Q: The target is the cyclic di-GMP phosphodiesterase response regulator RpfG from Bacillota: MISEVLFRTREKSIYHDIIESLVTALEAKDIYTSGHSKRVAFLTYELSKKLGLSRVDCENMHIAAHLHDIGKIGVPDKVLNKHGKLLPHEWEYMKMHPQIGYDILSKSKKLKPIAKMVLYHHERWDGRGYPSKLTQMDIPLGARIIAICDSIDAMTSNRPYRKEMDFETCMREISINKAIMFDPYIVECIEDNLNFMRRIISLK

The starting minibinder is: DMSIEEVLMRIAERLLATSLSGLARSMVQMIYRFLEERDDREEAGNPLSEEEKERANSPYREKMKRFRAAIRAAVAAAAQ

The two are predicted to dock like this:
């Protein structure tokens, strides 16, 4: 997949810093998610390089991963910060964040490819995801990469009600979900590069 | 069609309307600098037509000036 250059070389650092700062501000409203988008962006960038994506595509993936949860700005605070299990109608609000993120970003034609990755980052390979229940290759490659990196961060970071998994358990969960939740070709790349994966997960 | 910069600015506006953290204050400062640099480049490289100059007094232009003023005020308050 070849994406267009979003930013001129000189401007990339400025845009990256602005985007990271906006996301950090959004996440500061939820102490349990602090740093999540930055870690997912790091994992996504490193995995995209290992998958052989071009430099431009890796840079666009990095930005898309930073922005993947930006739609949470439109989720009611009481739902976003609820302690404990969400009720079904609260879950419906939470599931709107990919669409909200898409609506924000797609106002710019230049950002539309990134907006689509954000829209579909909760789709599952087996078509049981949301918002559109896309399957397999109908899911943009960038959304498939972000989805697995998002899950890796969730499994390997401490949460209020769950301890982080060790690396071996995390890799086993990814392998069990091969061709179920996750793109099997991405999972195969991970399985073929376990030392690399251990290193980037420890550095995030 | 909105520019990338306008999208980022609207995100910042929504964050200011909800709440600010210490990190958000630093981000507001960076956004302000970026917007000034972008505007300076556009004026230097793409001069406004007379019709566009008249639109500079439009309600949209006034909202942008107020947004930049709010960013400056937030940055000044955060410097305490």

A: All structures and binding effects discussed here are inferred by computation, not observed.

Q: The first candidate changes the binder with L8I and I31R. L8 touches target Y15, I19 and L22, and I31 touches target I18 and L22. What happens?

A: Predicted binding is about the same, so the starting design remains the baseline. Both positions lose target L22, and R31 moves to target I14. In the shifted pose, binder A12 and M27 pick up target L22 and I18, which may compensate.

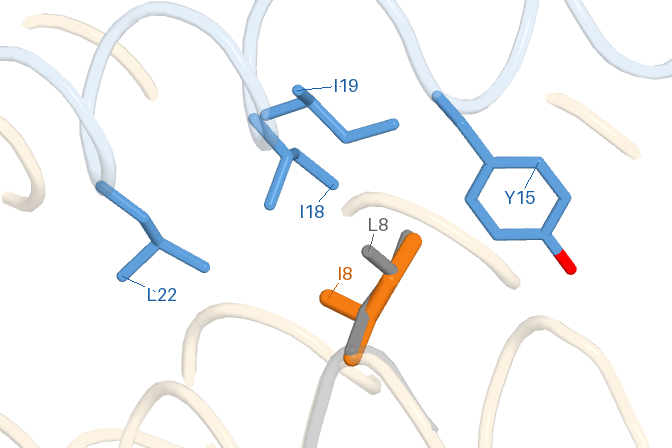
L8I beside target Y15, I18, I19 and L22, with the old side chain gray, the new one orange and target residues blue. Here and below, any dashes link polar atoms that lie close in one sampled model; the text goes by what most predictions agree on, which may be fewer bonds.

Q: What about V7K with F34G? V7 sits against target I104, L105 and L111, and F34 against target I14.

A: The pair is predicted to weaken binding greatly, and no reliable pose emerges. Burying a charge among hydrophobic residues and removing an aromatic contact could each be responsible.

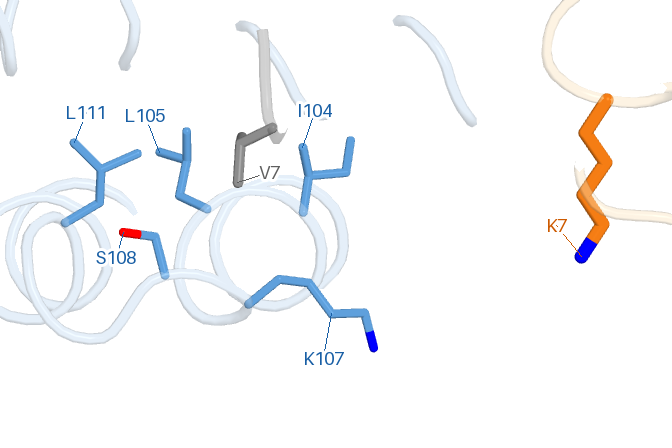
V7K laid onto the earlier pose, near target I104, L105 and L111.

Q: And V7F, at that same patch, with M2T? M2 touches target K107, and its backbone hydrogen-bonds to target K107 and S108.

A: Much weaker binding is predicted, again without a trustworthy pose. Phenylalanine may be too bulky for the space valine fills, though M2T could contribute.

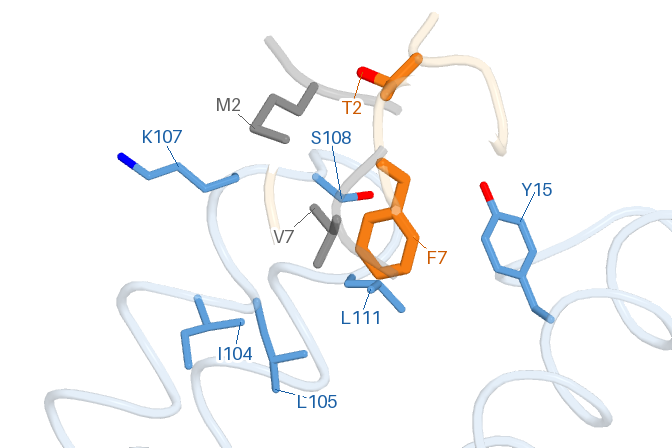
V7F and M2T, with target Y15, I104, L105, K107, S108 and L111.

Q: How do R10Y and A24S fare? Neither original residue has a steady target contact.

A: They are predicted to strengthen binding, and both enter the baseline. The pose shifts, Y10 lies against target I104 and K107, and binder V7 adds target K107 and S108. S24 has no steady contact, so the ring covering nonpolar surface is the likelier cause, though it is not isolated.

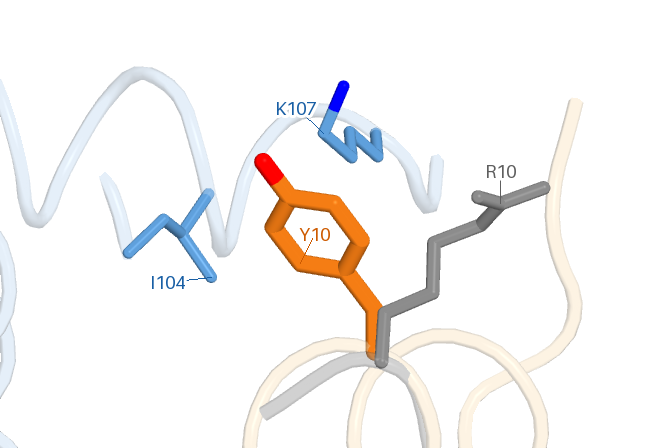
R10Y with target I104 and K107.

Q: What do N57D and E62K do, at third-helix positions with no steady target contact?

A: They leave predicted binding essentially level, and the baseline stands. The pose shifts and adds contacts elsewhere, but neither new residue engages the target, which may explain the indifference.

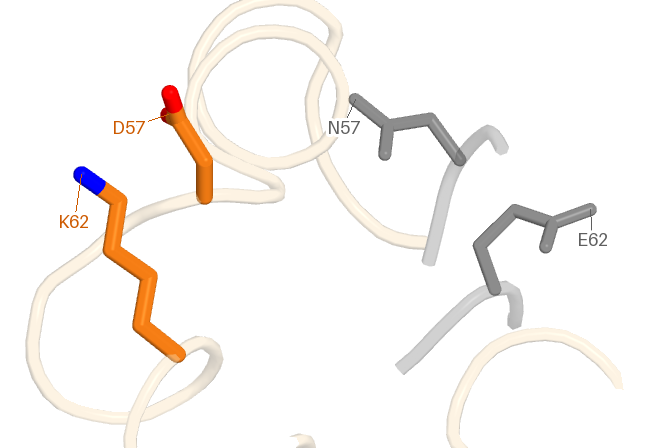
N57D and E62K, with the old binder laid onto the new pose and no target residue close enough to draw.

Q: And E51I with R72S? E51 grazes target R8, while R72 has no steady partner.

A: Neither is adopted, as predicted binding hardly moves. In the shifted pose neither new residue holds the target, so there was probably little to lose.

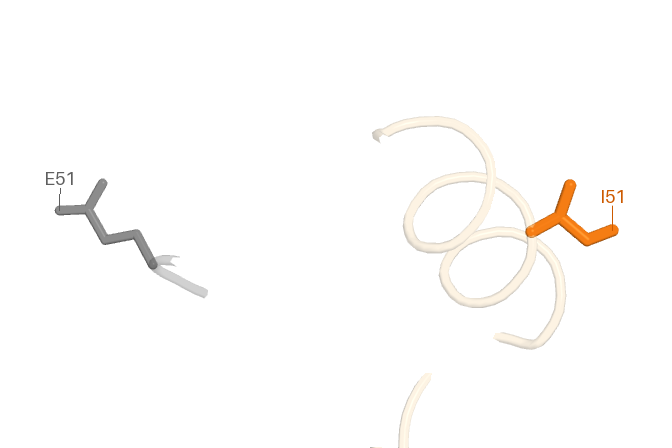
E51I, with the old binder laid onto the new pose and no target residue within drawing range.

Q: What comes of L8R with E54D? L8 now contacts target Y15, I18, I19 and L22, and E54 nothing consistently.

A: This candidate is predicted to weaken binding sharply. No dependable pose is found, probably because arginine brings a charge into a hydrophobic patch, although E54D is not ruled out.

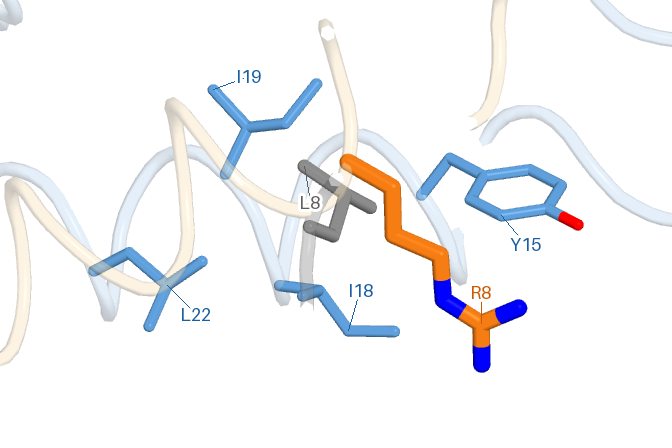
L8R laid onto the earlier pose, among target Y15, I18, I19 and L22.

Q: How about M2K and L20D? M2 has its backbone bonds to target K107 and S108, and L20 rests on target K29.

A: Binding is predicted to stay similar, so the baseline holds. D20 loses target K29, while K2 keeps the hydrogen bonds, presumably because they do not need a methionine side chain.

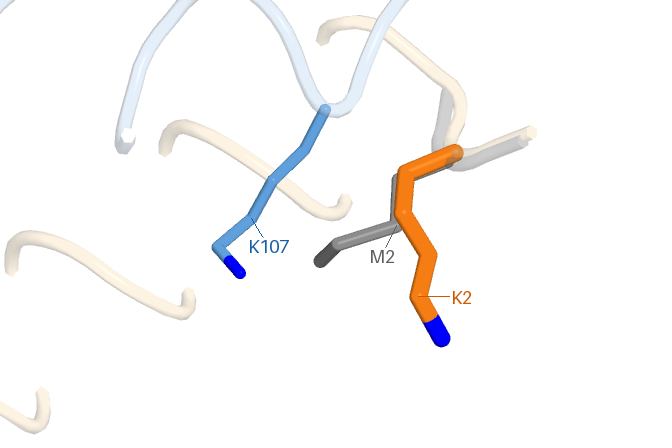
M2K beside target K107.

Q: What of S3N and R14V? S3 brushes target S108, and R14 lies against target I73.

A: Together they are predicted to weaken binding. The pose shifts but both contacts persist, so the contacts do not explain the loss. Valine's shorter reach or poorer fit to a helix might matter.

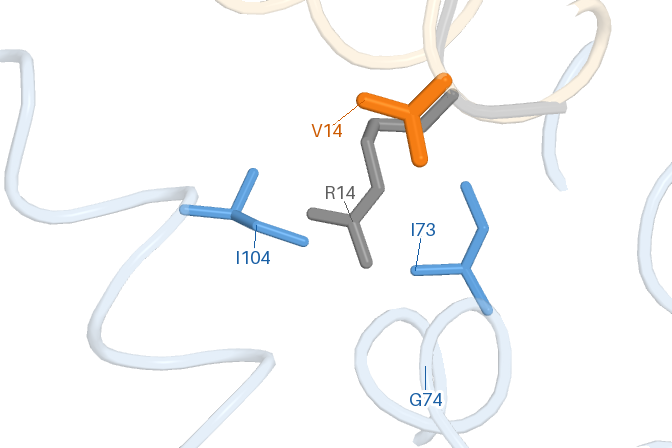
R14V with target I73, G74 and I104.

Q: And D1P with E50R? D1 touches target K109 and hydrogen-bonds to its backbone, while E50 has no steady contact.

A: The prediction is weaker binding. P1 only skims target K107, and R50 finds no partner. Losing the hydrogen bond is a plausible cause, though the charge reversal may contribute.

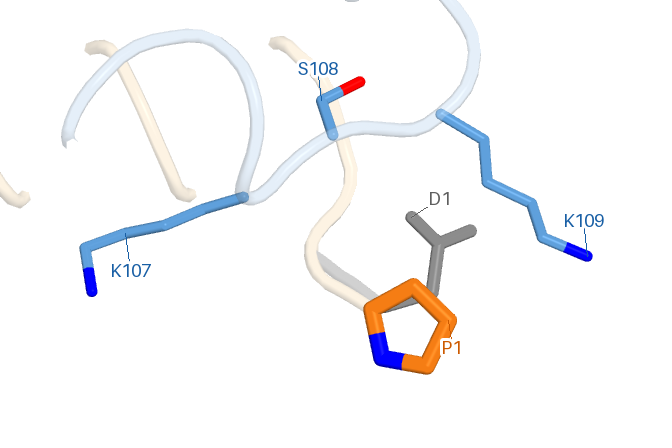
D1P near target K107, S108 and K109.

Q: What happens with L8A and L20V? L8 occupies the patch around target Y15, and L20 meets target K29.

A: These changes are predicted to weaken binding. A8 scarcely reaches target I18 and L22, and V20 loses target K29. Since L20D gives up that contact without evident cost, the underfilled patch is the likelier reason.

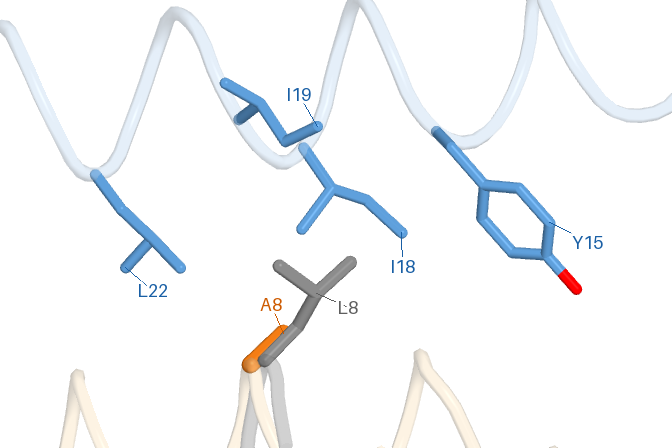
L8A with target Y15, I18, I19 and L22.

Q: How do Y10L and K53E compare? Y10 covers target I104 and K107, and K53 has no steady contact.

A: Predicted binding is comparable, and the baseline keeps Y10 and K53. L10 retains only target K107, but E53 meets target R10 and binder R68 gains a salt bridge to target E20, perhaps offsetting the loss.

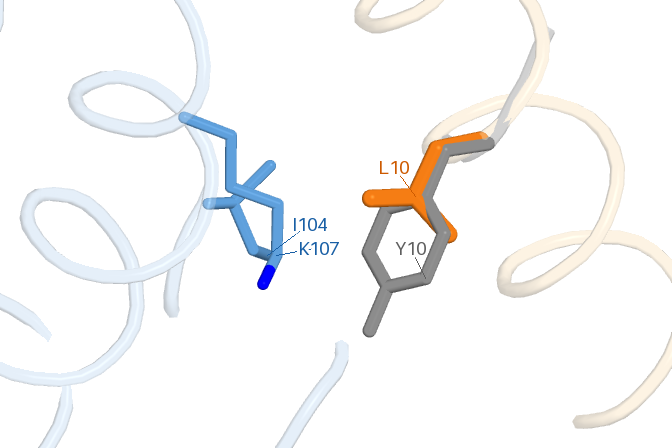
Y10L beside target I104 and K107.

Q: And A12F with A78I? A12 lightly touches target L22, and A78 has no steady partner.

A: There is no appreciable predicted difference, so neither is kept. F12 settles against target L22, while I78 stays unengaged. More bulk at an already covered residue apparently adds little.

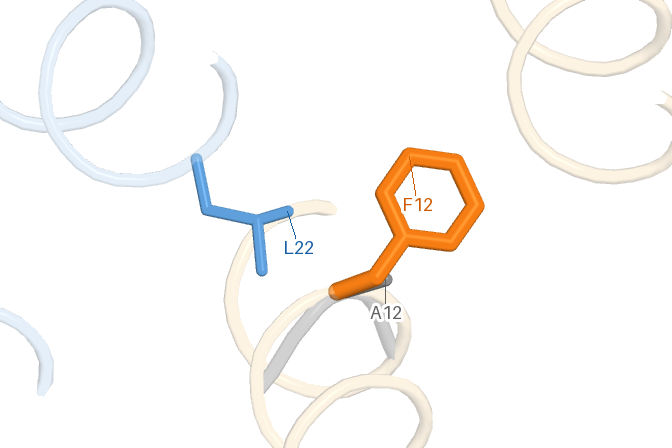
A12F beside target L22.

Q: What about R14Q and R68E? R14 contacts target I73, and R68 forms a salt bridge with target D17.

A: Binding is predicted to weaken. Q14 still touches target I73 in a shifted pose, but E68 loses the bridge and may be repelled by the acidic surface. Both candidates replacing R14 fare worse, so that change may also matter.

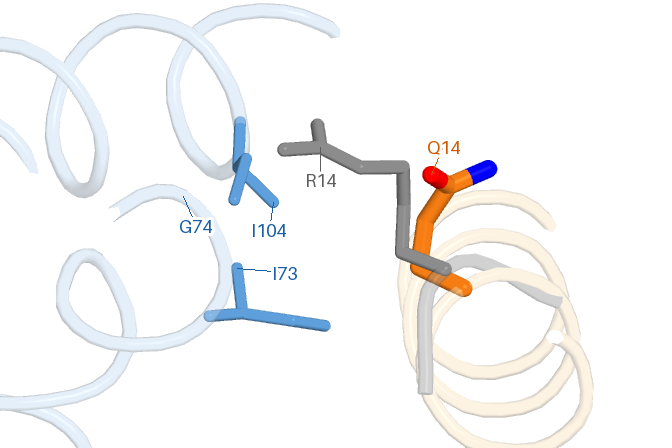
R14Q with target I73, G74 and I104.

Q: What do M2N and R72K give? M2 bonds through its backbone to target K107 and S108, and R72 has no steady contact.

A: Predicted binding holds steady, and so does the baseline. N2 preserves those bonds and K72 remains unengaged, again suggesting that position 2 works mainly through its backbone.

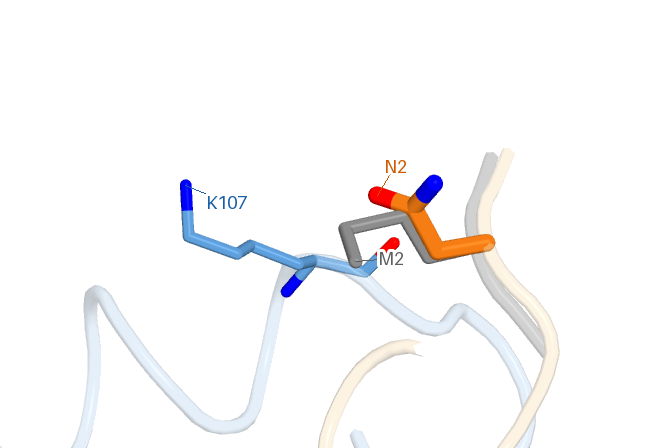
M2N beside target K107.

Q: And E5I with F67Q? In the baseline, E5 only grazes target Y15, and F67 lies against target L22.

A: This pair is predicted to strengthen binding greatly, and both changes are kept. I5 sits against target Y15, while Q67 has no steady contact. The pose shifts: binder S19 gains a backbone hydrogen bond to target K29, binder S24 and M27 meet target A25 and S21, and binder L8 loses target I18 and L22. Isoleucine probably suits the aromatic ring better, but removing F67 may also let the helices resettle, so the credit cannot be divided.

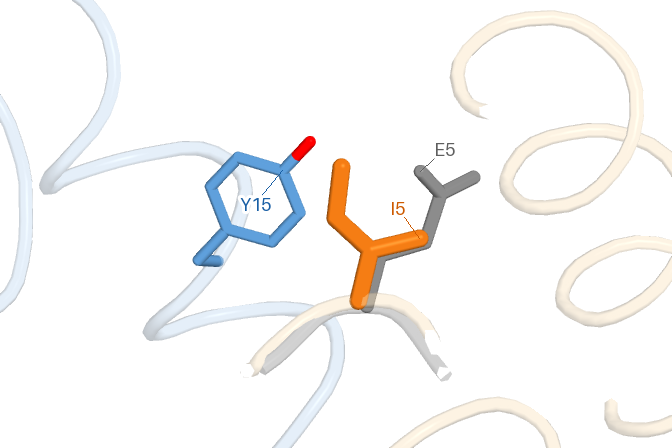
E5I beside target Y15.

Q: Which design is best overall?

A: The one carrying E5I, R10Y, A24S and F67Q, which has a confidently modelled interface and is predicted to bind far more strongly than the start: DMSIIEVLMYIAERLLATSLSGLSRSMVQMIYRFLEERDDREEAGNPLSEEEKERANSPYREKMKRQRAAIRAAVAAAAQ

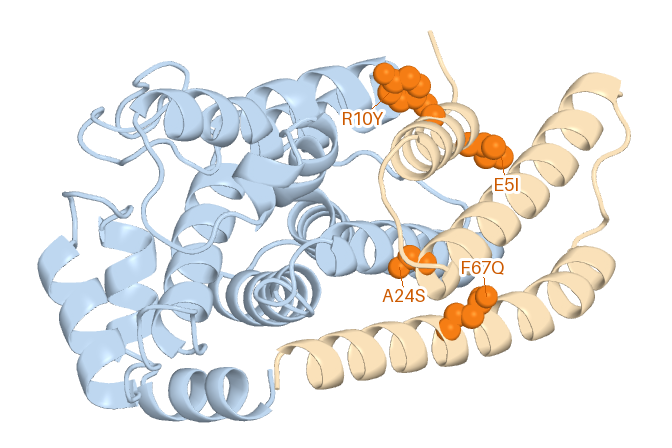
The final complex, with the target pale blue, the binder pale orange and side chains differing from the start as orange spheres.

Q: What does this target want from a binder?

A: The predictions favor a hydrophobic face on the first helix. That means compact V7 against target I104, L105 and L111, I5 and leucine or isoleucine at position 8 against target Y15, and tyrosine at position 10, where leucine also appears tolerated. Binder I4, I11 and L15 extend this face, though none is varied, and I31 and F34 in the second helix cover target I14, I18 and L22.

Around that core, they favor keeping binder D1 for its hydrogen bond, R14 beside target I73, and a positive R68 near acidic target D17 and E20. Position 2 accepts lysine or asparagine with its backbone bonds intact.

They disfavor charge or bulk at position 7, arginine or alanine at 8, proline at 1 and an acid at 68. Because every candidate pairs two changes, these single-position preferences remain inferences.